# Reshaping a minibinder for an AlpA family regulator

Our target is an AlpA family transcriptional regulator from Lentibacter algarum.

Target sequence: MSKITYIALDKVLNRVDGSKSTIYAKMGEGLFPSSIKIGDRRVVWIEHEIDAMTRAYLSCPSQEELKAIVKTLETKRLEVEVSDVR

Starting binder: DEERIRILQELASTVIEILLSLFEIQVRLSRRLRRLRSSEGYDEDAVEIVEGMLIRVREMRAEAFAIWEFLDEQIERLQQ

This is the structural model for those sequences.
């Protein structure tokens, strides 16, 4: 059984060195993993998905490569359970 | 068809992990090349070797992405 760690926006911004508005714009374009709502109003991201994005950004990926990565990460979410938030 | 879709999605995930690994290799080779070009005692043979590796890694990135596109197309066809 896989364990998934969730992180909040402040940790996402520290890792990808961006702004809230940039992250949300990229999410709308399919260029960044979508956030997950836990409970009523908590918004989080999956840590390993954010780490995959930081790995990708090191190499100046094309938009097409980024969309492929994001689509695949989000499809894999259907196979996992929520564990905790960090 | 649900089992086939699951298998193809697992393969697509594996290809994405390969692509991410190729990104890391490309970064490491690029850093090595920069060190070789800036070091004392310029080593032309070493530079040529690393440059050749970078060309091949970029080709592998393109091939990995093409494989992912093929898998994604097959998944979409099965989901219609």
């Amino acid at each position: 059984m896989s364990k998934i760690t969730y992180i909040a926006l402040d940790k996402v911004l520290n890792r990808v060195d961006g702004s809230k508005s940039t992250i949300y714009a990229k999410m709308g374009e399919g260029l960044f993993p979508s956030s997950i709502k836990i409970g009523d109003r908590r918004v989080v991201w999956i840590e390993h998905e954010i780490d995959a994005m930081t790995r990708a950004y090191l190499s100046c990926p094309s938009q097409e490569e980024l969309k492929a990565i994001v689509k695949t990460l989000e499809t894999k979410r259907l196979e996992v359970e929520v564990s905790d938030v960090r | 068809d649900e089992e086939r879709i699951r298998i193809l999605q697992e393969l697509a995930s594996t290809v994405i992990e390969i692509l991410l690994s190729l990104f890391e290799i490309q970064v490491r080779l690029s850093r090595r090349l920069r060190r070789l070009r800036s070091s004392e005692g310029y080593d032309e043979d070493a530079v040529e070797i690393v440059e050749g590796m970078l060309i091949r890694v970029r080709e592998m990135r393109a091939e990995a992405f093409a494989i992912w596109e093929f898998l994604d197309e097959q998944i979409e066809r099965l989901q219609q």

Every structure and verdict here comes from prediction, and no affinity has been measured.

## 1. I16L+F23Y

We begin with I16L+F23Y, which comes out far behind the starting design, our baseline, in the prediction. On the binder's first helix, I16 rests against target A68, I69 and T72, and F23 against target A56, S59, P61 and E65. The mutant cannot be placed reliably, so these surfaces may object to shifted branching or an added hydroxyl.

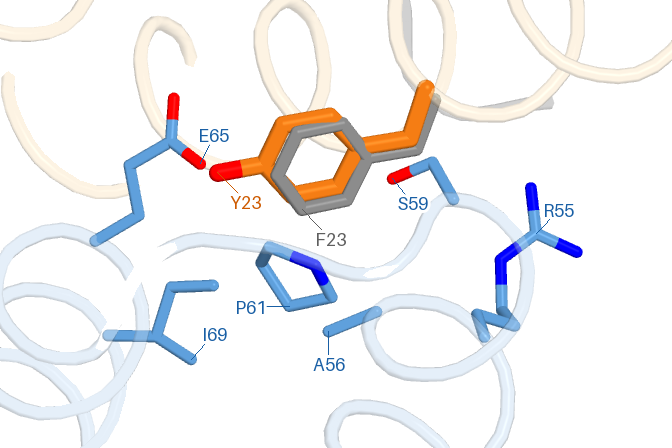
F23Y beside target R55, A56, S59, P61, E65 and I69, with the old side chain gray, the new orange and target residues blue. Each close-up shows one of several predicted models, with close polar atoms joined by dashes; the text counts only contacts that most of the models share.

## 2. L19N+F65Q

L19N+F65Q is predicted to be severely damaging. Binder L19 grazes target E65 and I69, while F65, on the second helix, covers target E64, E65 and A68. With amides in their place, no convincing complex forms, perhaps because polar groups are costly to bury.

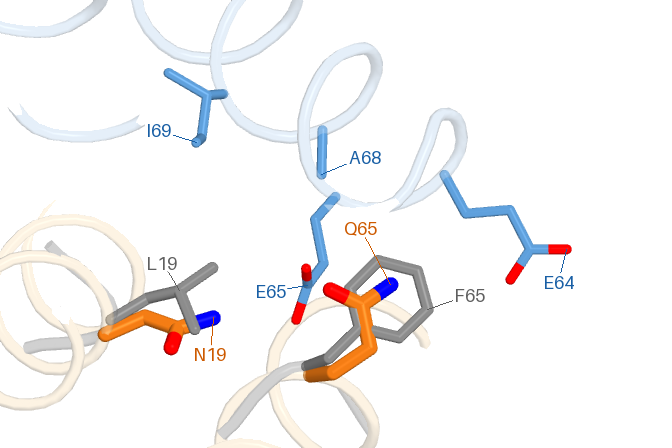
L19N+F65Q, overlaid on the baseline pose, with target E64, E65, A68 and I69.

## 3. S21D+F65L

S21D+F65L outperforms the baseline in silico. Where serine only brushes target R55, aspartate forms a salt bridge. The smaller L65 keeps target E64 and E65 but releases A68, and binder L19 settles against target E65 and I69. Charge pairing, repacking or both could be responsible, and we carry both swaps forward.

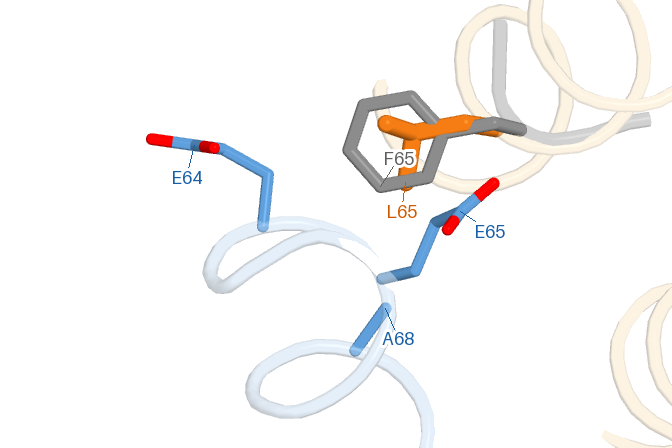
F65L beside target E64, E65 and A68.

## 4. A12V+L20G

With A12V+L20G, the modelled interaction gets much weaker. Binder A12 hardly reaches target T72, but L20 lies against target R55 and A56. Glycine removes that side chain and favors helices poorly, which may be why no dependable binding mode emerges.

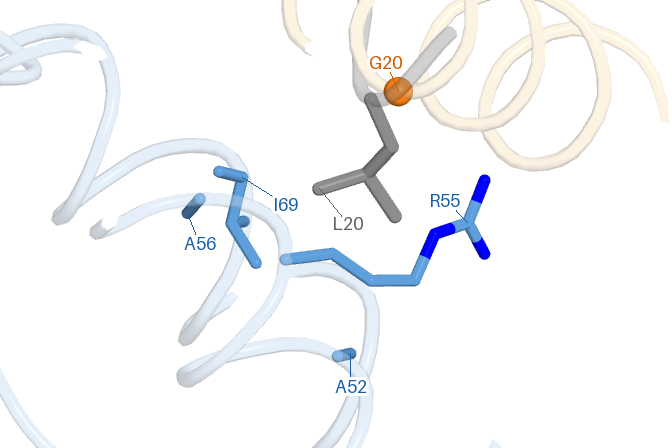
L20G, overlaid on the baseline pose, with target A52, R55, A56 and I69.

## 5. F23L+Q26M

F23L+Q26M underperforms badly in silico. Leucine still meets target A56, S59 and P61, but loses the ring's reach to E65 and I69 and the backbone hydrogen bond to S59. Methionine only skims target S59, where glutamine packs. Being hydrophobic is apparently not enough here.

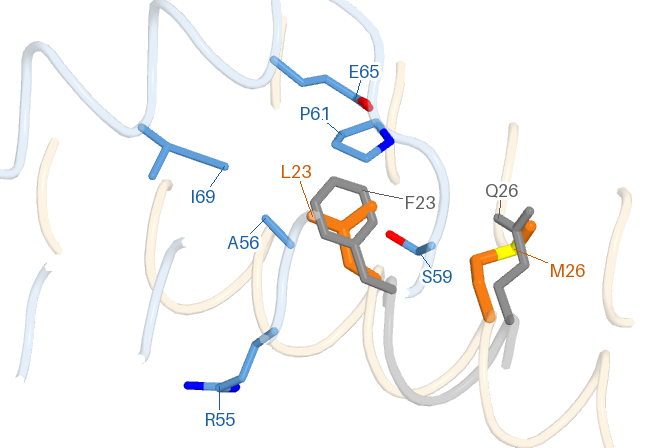
F23L+Q26M beside target R55, A56, S59, P61, E65 and I69.

## 6. L19I+L65K

The mutant L19I+L65K is expected to be a far weaker binder. Between them, the baseline's leucines cover target E64, E65 and I69. You might think lysine would suit those glutamates, yet no reliable complex appears. Perhaps leucine's packing matters more than charge, or isoleucine's branching interferes.

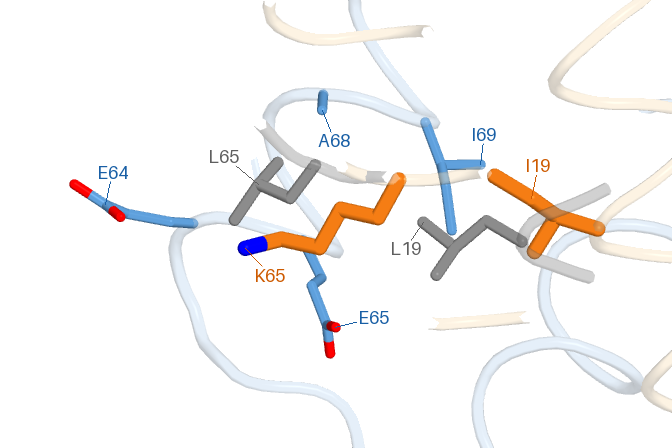
L19I+L65K beside target E64, E65, A68 and I69.

## 7. Q9N+L20Q+D72E

Q9N+L20Q+D72E falls far behind in the prediction. In the baseline, Q9 touches target T75, L20 meets target R55 and A56, and D72 pairs with target K71. The mutant's placement is uncertain. A polar group at position 20 is a plausible culprit, though the swaps cannot be separated.

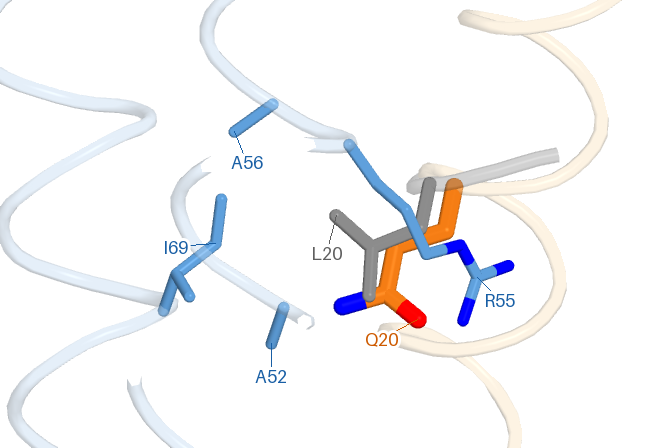
L20Q, overlaid on the baseline pose, with target A52, R55, A56 and I69.

## 8. A12L+L20P

For A12L+L20P, the predicted damage is heavy. Binder A12 sits at the fringe by target T72, so suspicion falls on proline, which replaces the leucine against target R55 and A56 and tends to break helices. There is no trustworthy complex to inspect.

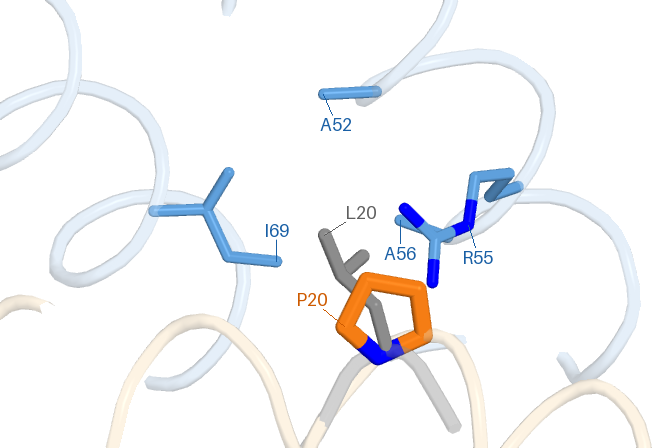
L20P, overlaid on the baseline pose, with target A52, R55, A56 and I69.

## 9. S13E+I67T

S13E+I67T comes out ahead in the prediction. Glutamate lies along target T72 and K76, which serine scarcely reaches, and binder E24 gains packing against target R55. That may outweigh the like charge of nearby target E79. Binder position 67 makes no lasting contact either way. Both swaps join the baseline.

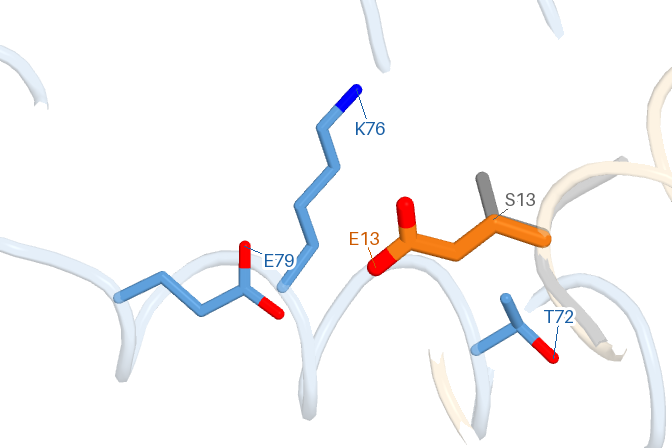
S13E beside target T72, K76 and E79.

## 10. E13S+E17G

With E13S+E17G, the modelled interaction gets weaker. The restored serine trades packing for a hydrogen bond to target K76. Glycine gives up E17's salt bridge to target R55, and binder E24 stops packing there. Either swap could account for the decline.

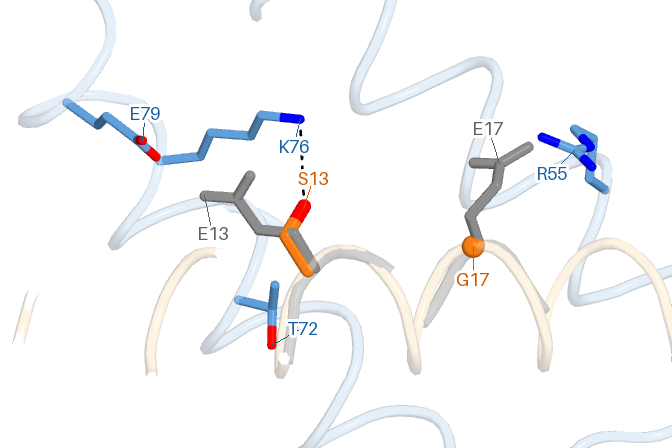
E13S+E17G beside target R55, T72, K76 and E79.

## 11. A12L+E17D

A12L+E17D underperforms in silico. Leucine, like alanine, only grazes target T72. Aspartate keeps the charge but loses the salt bridge to target R55, and binder E24 loses its own too. The shorter acid probably cannot reach.

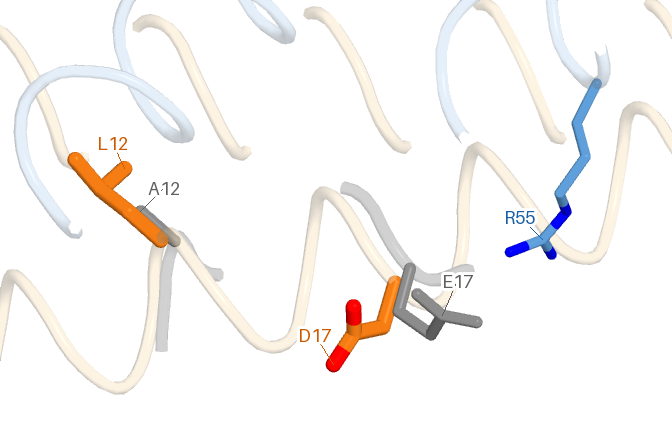
A12L+E17D with target R55.

## 12. Q9R+V27A+E76Q

Q9R+V27A+E76Q is predicted to be advantageous. Arginine keeps the contact with target T75. Position 27 exchanges packing against target L58 for a backbone hydrogen bond to S59, perhaps because alanine allows a closer approach. Binder Q76 gives up a salt bridge to target K71, while binder E13 gains one to target K76. All three swaps go forward and share the credit.

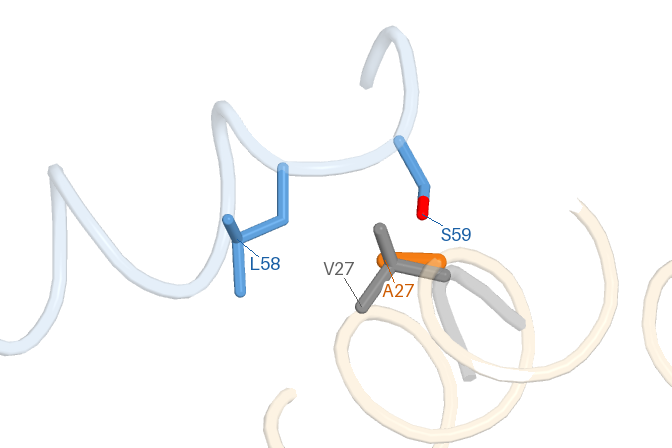
V27A beside target L58 and S59.

## 13. F23T+R61M

F23T+R61M is expected to bind much more weakly. Threonine removes the ring lying against target A56, S59, P61 and E65. Methionine cannot reproduce arginine's salt bridge to target E65 or its hydrogen bonds to the backbone of S59 and C60. No clear binding mode survives, plausibly because both swaps loosen the hold on one target loop.

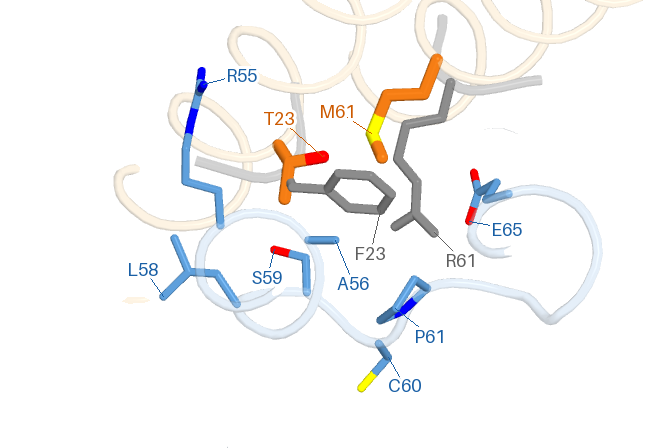
F23T+R61M, overlaid on the baseline pose, with target R55, A56, L58, S59, C60, P61 and E65.

## 14. E13M+F23L+E24R

E13M+F23L+E24R comes out behind in the prediction. M13 keeps target T72 but loses K76, and L23 again misses target E65. R24 keeps target L58 but loses R55, which presumably repels it. The contacts do not explain why this setback is milder than with F23L+Q26M.

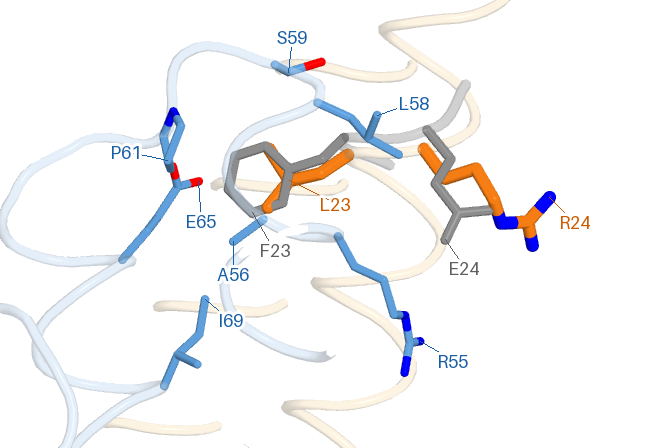
F23L+E24R beside target R55, A56, L58, S59, P61, E65 and I69.

## 15. I25T+E63D

I25T+E63D is predicted to be tolerated, finishing about level with the baseline. Neither binder position holds a steady contact with the target, before or after, which fits that result. We keep the baseline.

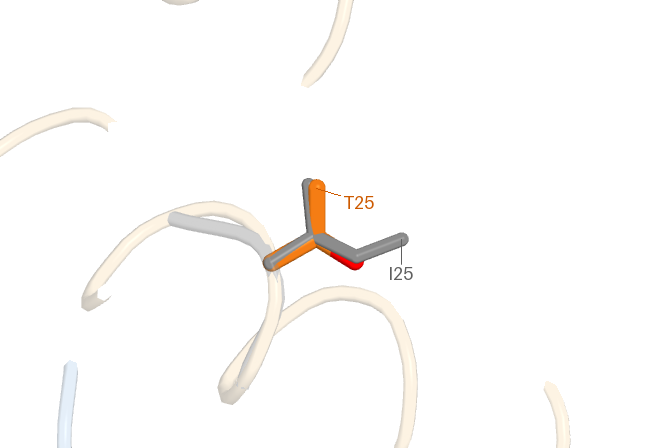
I25T, with no target residue near enough to draw.

## 16. R9Q+Y42R

R9Q+Y42R leaves the modelled interaction essentially unchanged. Glutamine meets target T75 as arginine does, and binder loop position 42 stays out of steady contact. Binder E13 loses its salt bridge to target K76, suggesting that neither this bridge nor R9 is essential. Neither swap is kept.

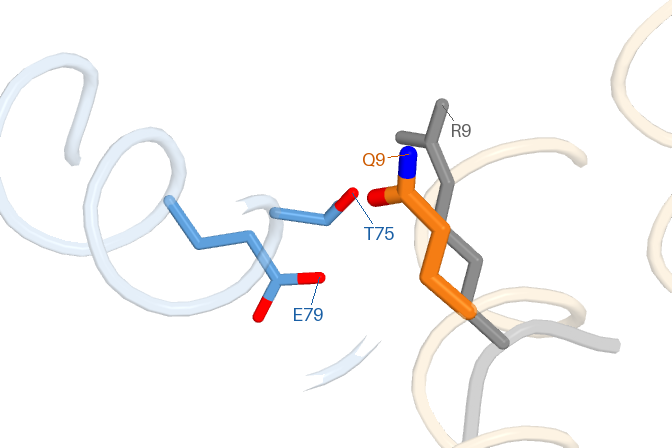
R9Q beside target T75 and E79.

## 17. L20M+F23Y+W68L

L20M+F23Y+W68L underperforms sharply in silico. Binder L20 and F23 both lean on target A56, while W68 covers target A68 and K71 and hydrogen-bonds to T72, a bond leucine's side chain cannot make. The mutant has no credible placement, and any of these swaps could be responsible.

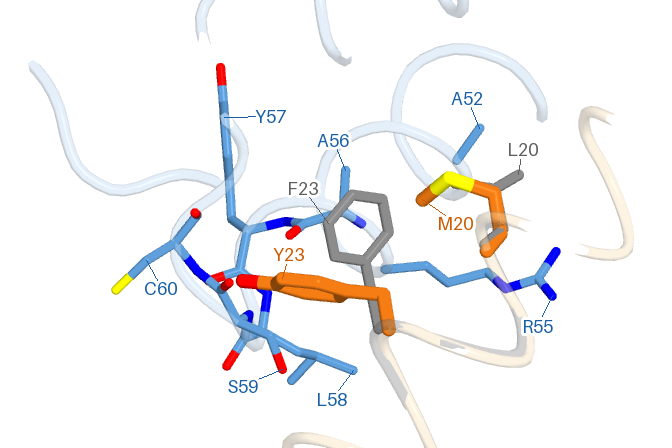
L20M+F23Y, overlaid on the baseline pose, with target A52 and R55 through C60.

## What this target wants

The best design is mutant 12, which carries Q9R+S13E+S21D+V27A+F65L+I67T+E76Q and comes out far ahead of the start in the prediction.

Final binder: DEERIRILRELAETVIEILLDLFEIQARLSRRLRRLRSSEGYDEDAVEIVEGMLIRVREMRAEALATWEFLDEQIQRLQQ

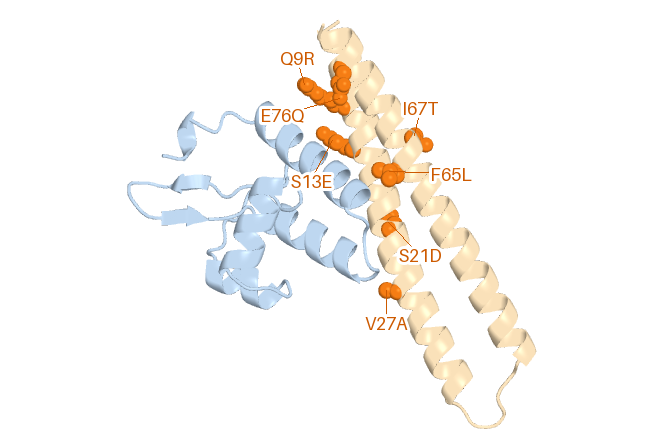
The final complex, with the target pale blue, the binder pale orange and side chains changed from the start as orange spheres.

The predictions favor a closely fitted hydrophobic strip of binder I16, L19, L20 and F23, laid over the target surface around A56, P61 and I69. On the second helix, they favor R61 holding the target loop, leucine at 65, and W68 reaching target T72. Around that core, they favor acids facing basic residues: binder E17, D21 and E24 at target R55, E13 at target K76, and D72 at target K71. Alanine suits binder position 27, while positions 9, 25, 42 and 63 appear more forgiving.

The predictions argue against shortening or removing the acid at binder position 17, reversing the charge at 24, and putting glycine, proline or polar residues into the core. Every mutant altering binder I16, L19, L20 or F23 falls behind in silico, even with conservative replacements. Because swaps always come in groups, each position's preference remains an inference.